User: The target is a small secreted protein from Helotiales.

Target sequence: MYSQHLLSVAVLTANLVSASSNPTYFNLTAISAVNNASLFQCWQLTTPITSSAQNGLSGSMVQQLGALNGNATYGYLPANFPGANHPAPGNQYVVILSGKMIVTVPNTTERAIFTGGANSVIIAADTADKSIIGHVTGTLNEPVAALQIPFLNGQIPPYKVLYNGACESRELNFC

Starting binder: MEAGDKLALNLQSTYKDENGEEVTTTIQLYKRGDEIRLSTEQTQPDKEPIIFFDLPLPKEHFKYSNIEF

Computed backbone of the complex, before any changes:
Amino acid sequence: MYSQHLLSVAVLTANLVSASSNPTYFNLTAISAVNNASLFQCWQLTTPITSSAQNGLSGSMVQQLGALNGNATYGYLPANFPGANHPAPGNQYVVILSGKMIVTVPNTTERAIFTGGANSVIIAADTADKSIIGHVTGTLNEPVAALQIPFLNGQIPPYKVLYNGACESRELNFC
Amino acid sequence: MEAGDKLALNLQSTYKDENGEEVTTTIQLYKRGDEIRLSTEQTQPDKEPIIFFDLPLPKEHFKYSNIEF
Repeated sequence: MYSQHLLSVAVLTANLVSASSNPTYFNLTAISAVNNASLFQCWQLTTPITSSAQNGLSGSMVQQLGALNGNATYGYLPANFPGANHPAPGNQYVVILSGKMIVTVPNTTERAIFTGGANSVIIAADTADKSIIGHVTGTLNEPVAALQIPFLNGQIPPYKVLYNGACESRELNFC
Repeated sequence: MEAGDKLALNLQSTYKDENGEEVTTTIQLYKRGDEIRLSTEQTQPDKEPIIFFDLPLPKEHFKYSNIEF
């Protein structure tokens, strides 16, 4: 099927080969909630990526992250951390600084791995008022370092849902 | 951050407070000599910055990082 011959859907190979890092919008996986249960969704933030004019950083790509509560938390999960069910403590960014964070959703087969690079910025929005059981965060044989950065007043930045499930590689723009 | 520091990660957010004044929150991961440091600060035009924290982090926490220092 992936023999590099003409596929019936040219989209498949071209999209993979052209994994360009130059999109207009930033996509990320969110841990959201529907009907009192957590689920992964792939979100597109609707505030566009721009070029910086800042002295010393001109021409770099910039994503505005929305209004933030300045009191972030730095977290370290040891290797082989099993985790337990919990909802998000608030609507927040989670930024993976090191390691592979494993997230699962109880009573489902939903599982996602978040690492540095293109899959390092996610949103957790399955707060206790929206998800009865929440999700599980753990590690494998590597520890994880991450930031948790609450949104100011819990206000999630503007987004649209691209699909249910964690973002696939082709949606992830930043390495 | 100071001159000579090497920026590894820069997260910025700008919003307007209840008085309509622009507020920028900056979260940075950076290298100073051999230290990996994390800072969070708030800035506003014509005011002194508020530094929430600026701390060294253990280098061993970044053993499996894709972030360049």

Reply: Nothing here is measured; all structures and outcomes are computed predictions.

User: In the first round, which way does binding move with the binder swaps L57→A + K63→A?

Reply: Downward, by prediction, so the starting design remains the reference. In a binder loop, L57 rests against target Y74, while K63 only grazes target S98. The variant cannot be placed reliably. Losing leucine's nonpolar contact may matter more, but the swaps are not separated.

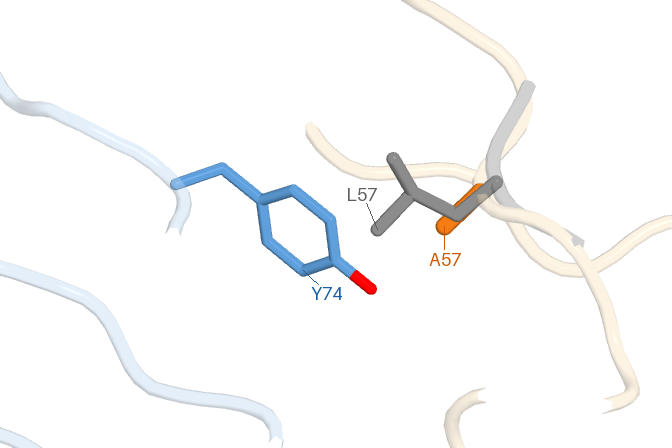
L57→A beside target Y74, with the old side chain gray, the new one orange and the target blue. Only one of the repeated predictions is pictured each time, with dashes for its possible hydrogen bonds; the text counts only contacts that most of the models share.

User: Does I67→Y tend to improve or spoil binding?

Reply: It is predicted to do neither, and the reference stays. Both side chains lie against target L97, suggesting that this loop position has room for a ring but gains nothing from it.

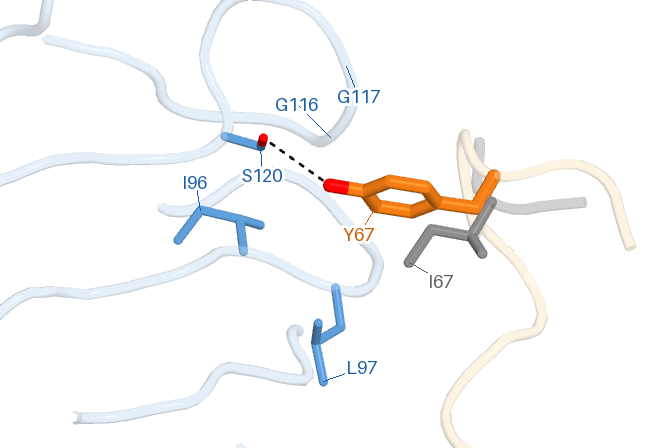
I67→Y with target I96, L97, G116, G117 and S120.

User: Is L9→P + S65→F enhancing, neutral or detrimental?

Reply: Detrimental to predicted affinity, so neither is kept. Binder L9, in the first strand, brushes target L97. The binder's loop residue S65 hydrogen-bonds to that leucine's backbone and, through its own backbone, to target S98. No dependable complex emerges. Proline may disrupt the strand, and phenylalanine lacks serine's bonding hydroxyl.

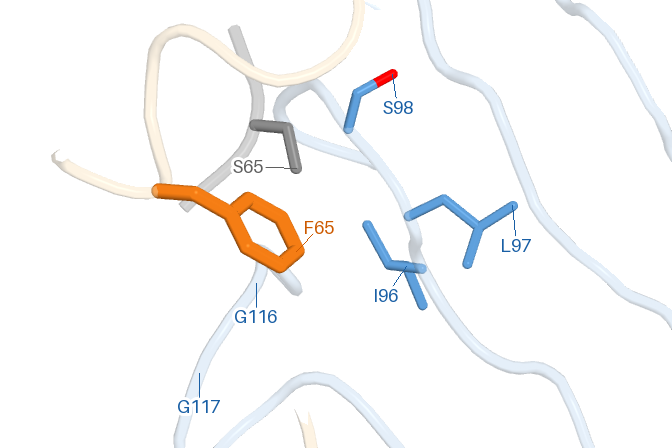
S65→F with target I96, L97, S98, G116 and G117.

User: Up, down or flat after L9→K + N10→M?

Reply: Predicted binding goes up, and this becomes the reference. Binder K9 lightly touches target V95 as well as L97, while position 10 still makes no steady contact. The binder shifts: its L11 now meets target V95, and its S13 gains hydrogen bonds to target Q64 and the L65 backbone. The benefit may come from this repositioning, though neither swap can be credited alone.

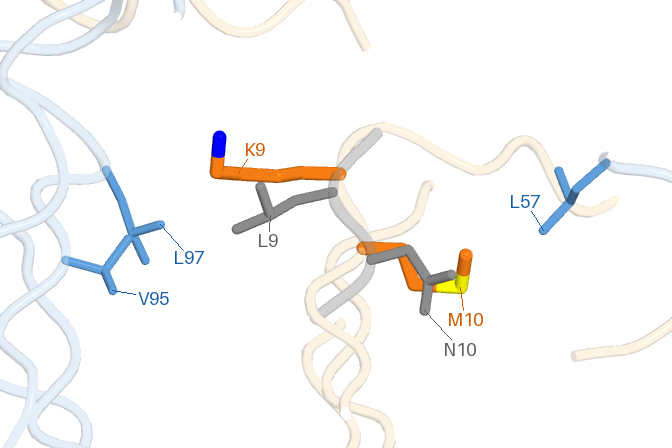
L9→K + N10→M with target L57, V95 and L97.

User: Which direction does binding take with Q12→T + S13→L?

Reply: Steeply downward in the prediction; the reference holds. On the binder's first strand, Q12 skims target Q63, while S13 hydrogen-bonds to target Q64 and the backbone of L65 and G66. The variant's placement is uncertain. Leucine's side chain cannot form those bonds, a plausible cause.

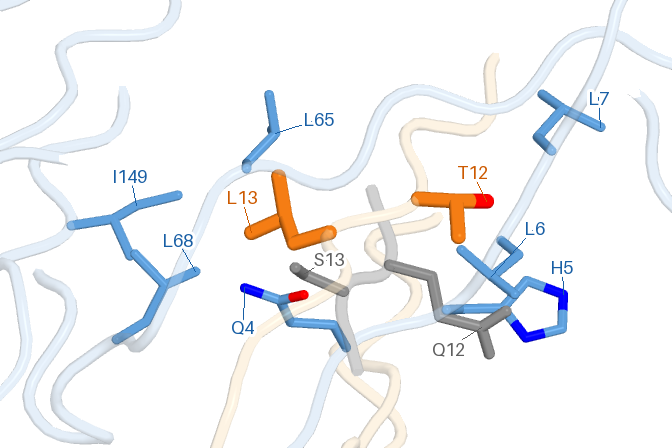
Q12→T + S13→L with target residues including L65, L68 and I149.

User: Does Y64→W + S65→Q help or harm binding?

Reply: It is expected to harm it greatly, and is dropped. Binder Y64 lies against target E142 and P143, and its backbone bonds to target S98 and G99, next to the bonds from binder S65. No convincing arrangement is found, perhaps because two larger side chains crowd this closely fitted loop.

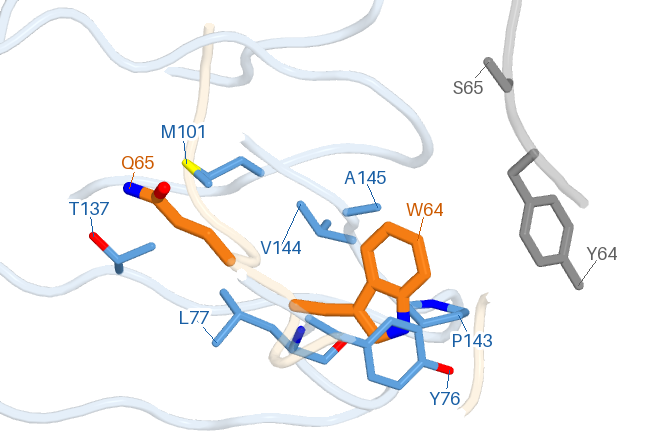
Y64→W + S65→Q laid onto the earlier pose, with target residues including Y76, P143 and A145.

User: How would you classify K9→W + F62→Y?

Reply: Strongly detrimental to modelled affinity, so the reference stands. Binder K9 only just reaches target V95 and L97, while the binder's F62 presses on that leucine. The variant has no reliable pose. Tryptophan's bulk or tyrosine's hydroxyl could each disturb this nonpolar patch.

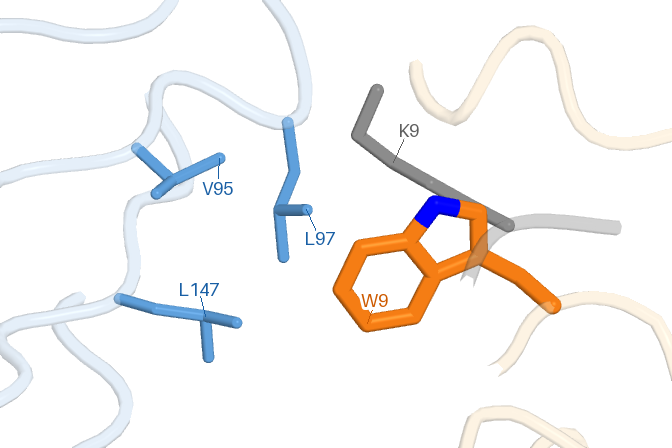
K9→W with target V95, L97 and L147.

User: Binding after S13→K + Y15→L: up, down or flat?

Reply: Far down, as computed, and both are discarded. Binder S13 bonds to the target's Q64–G66 stretch, and its strand neighbor Y15 covers target A67 and L152. The new contacts cannot be trusted, but lysine may be too long for serine's site, and leucine offers less surface than tyrosine.

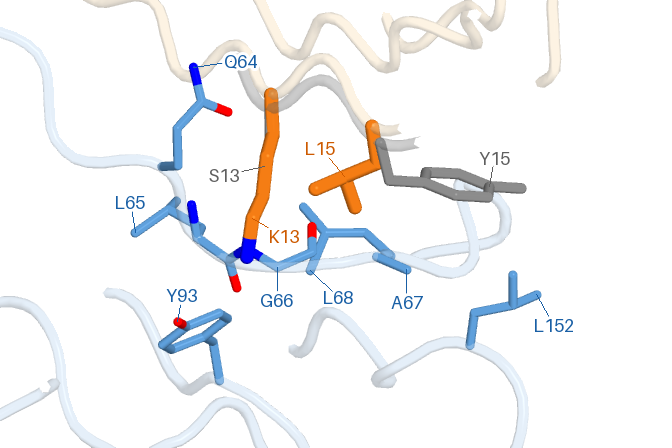
S13→K + Y15→L laid onto the earlier pose, with target Q64 through L68, Y93 and L152.

User: Which way does S13→L + Y64→M move binding?

Reply: Sharply downward, by prediction, leaving the reference unchanged. The binder loses both the hydroxyl facing target L65 and G66 and the ring against target E142 and P143, and finds no clear placement. A third setback involving S13 suggests it matters, although it has changed alongside another residue each time.

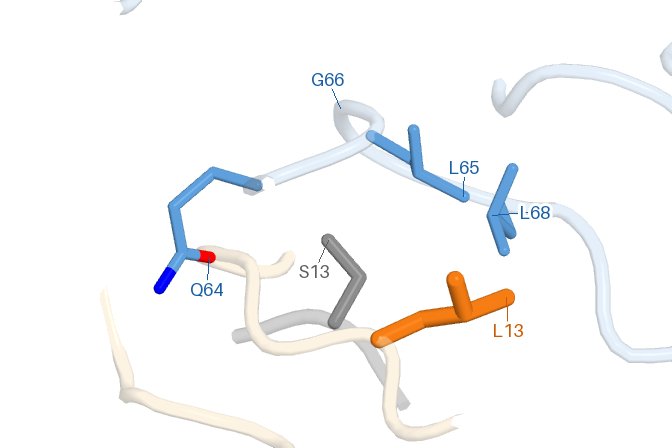
S13→L with target Q64, L65, G66 and L68.

User: Does F62→Q tend to strengthen or weaken binding?

Reply: It weakens predicted binding greatly and is not kept. Binder F62 sits against target L97; with glutamine, the complex is no longer confidently modelled. This lone swap suggests that a polar amide cannot replace the nonpolar ring, consistent with the setback involving the more polar tyrosine.

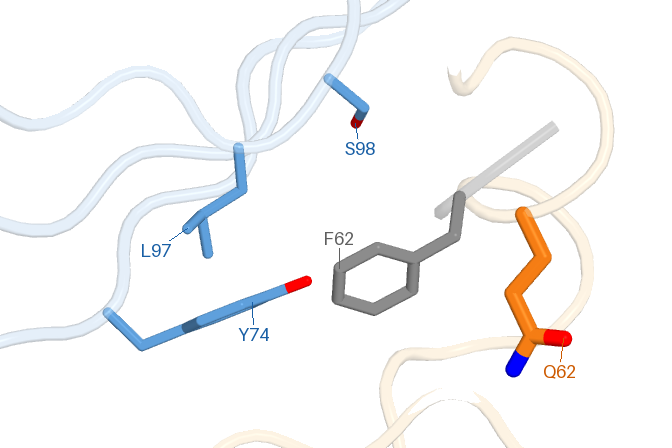
F62→Q with target Y74, L97 and S98.

User: Enhancing, neutral or detrimental: E2→K + L55→I?

Reply: Enhancing for predicted affinity, and both enter the reference. Neither binder position 2, in a loop, nor 55, in the fourth strand, steadily touches the target before or after. One swap reverses a charge and the other adds a strand-favoring residue, but the contacts do not explain the gain.

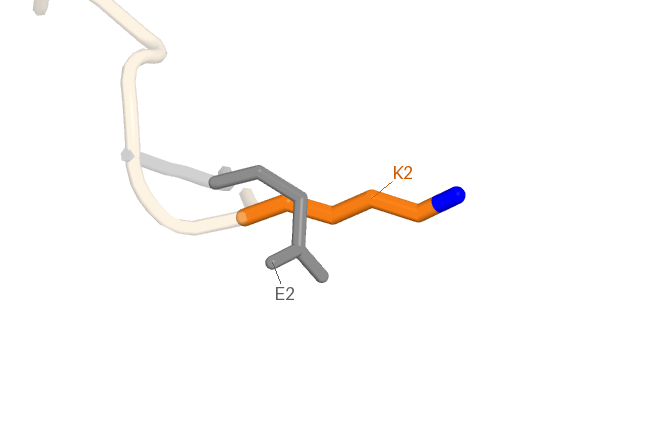
E2→K, with no target residue close enough to draw.

User: Up, down or flat with T40→S?

Reply: Far up, by prediction, making this the reference. From the binder's third strand, both threonine and serine hydrogen-bond to the backbone of target G70. Removing the methyl group may let the hydroxyl fit more easily, though the unchanged contact does not account for so large a gain.

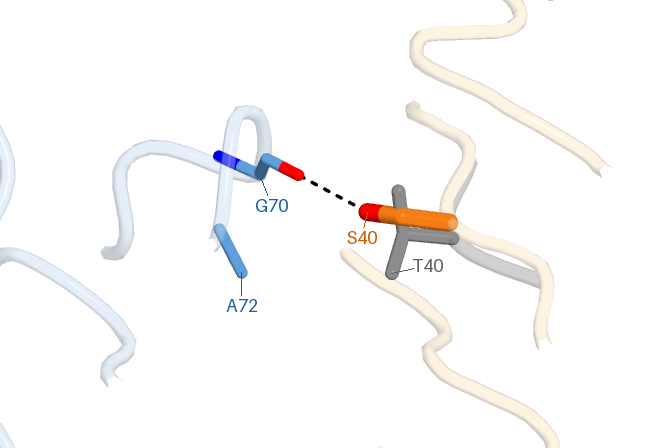
T40→S with target G70 and A72.

User: In which direction does L7→F + H61→M shift binding?

Reply: Far downward in the model, so both are rejected. Binder L7 has no steady target contact. The binder's loop residue H61 nestles against target Y74 and Y76, hydrogen-bonds to Y74, and bonds through its backbone to target S98. The variant's position is unresolved. Methionine offers neither the ring nor its hydrogen bonding, making it the likelier cause.

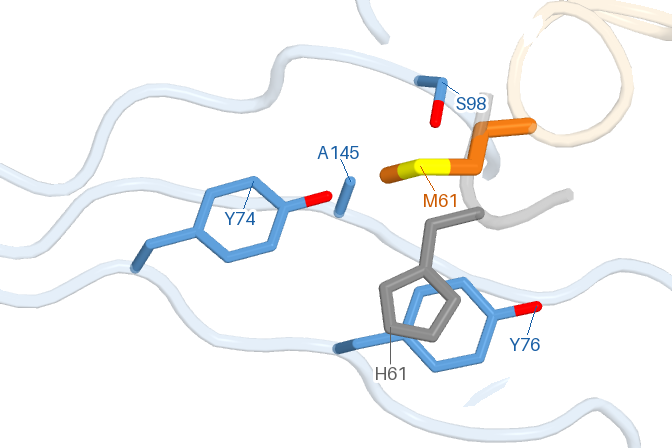
H61→M with target Y74, Y76, S98 and A145.

User: Does D5→Q + A8→Y improve or spoil binding?

Reply: It tends to spoil predicted binding; the reference stays. Neither binder position steadily contacts the target, before or after. Elsewhere, binder F62 gains contact with target S98 and A145, but binder Y64 loses its backbone bonds to target S98 and G99, and binder S65 its bond to target L97. The added packing apparently fails to compensate.

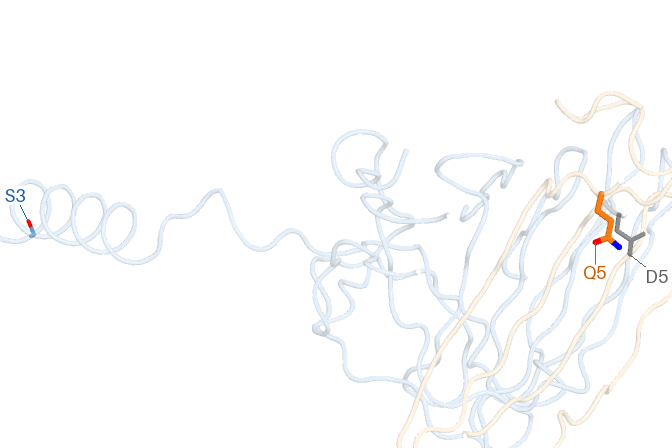
D5→Q with target S3.

User: How does D5→Q + Y15→M rate for affinity?

Reply: Strongly detrimental, as predicted, and it is not carried forward. Binder position 5 still lacks steady contact. M15 meets target A67 and L152 as tyrosine does, but binder S13 loses its hydrogen bond and packing with target L65. The ring may help seat the strand, though D5→Q could contribute.

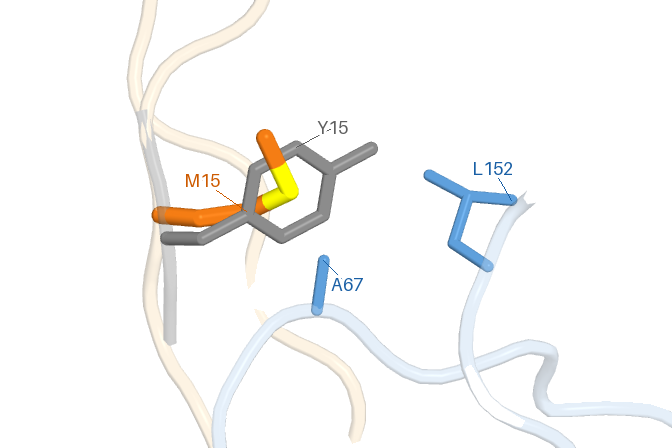
Y15→M with target A67 and L152.

User: Which design is best overall?

Reply: The one carrying E2→K + L9→K + N10→M + T40→S + L55→I. It is predicted to bind far better than the start, with a confidently modelled interface.

Its sequence: MKAGDKLAKMLQSTYKDENGEEVTTTIQLYKRGDEIRLSSEQTQPDKEPIIFFDIPLPKEHFKYSNIEF

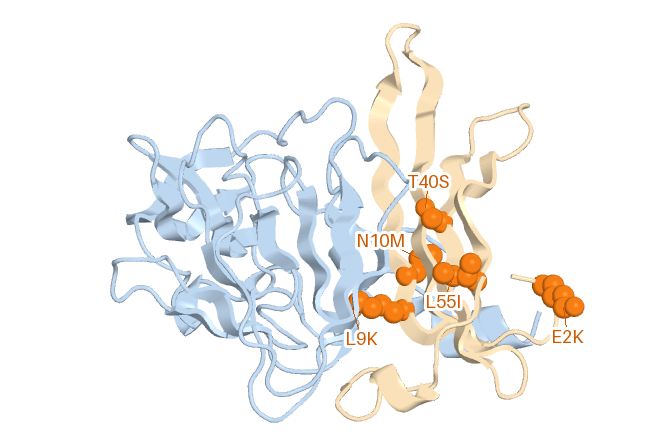
The final complex, with the target pale blue, the binder pale orange and the changed side chains as orange spheres.

User: What does this target want from a binder?

Reply: The predictions favor small hydroxyl side chains facing the target's backbone: binder S13 at target L65 and G66, S40 at target G70, and S65 at target L97. They also favor rings: binder Y15 on target A67 and L152, H61 on target Y74 and Y76, F62 on target L97, and Y64 on target E142 and P143. Nonpolar binder residues L11, I27, L38 and L57 cover the target's strands, and binder position 67 accepts isoleucine or tyrosine.

Single swaps support serine over threonine at binder position 40 and phenylalanine over glutamine at 62; the other preferences rest on paired swaps or contacts alone. With that caution, the predictions favor keeping the binder's K9 with M10 and K2 with I55, and avoiding bulk at 13 or 65, proline in the first strand, a shortened L57, replacement of those rings, or changes that loosen the hydrogen bonds to target L97–G99.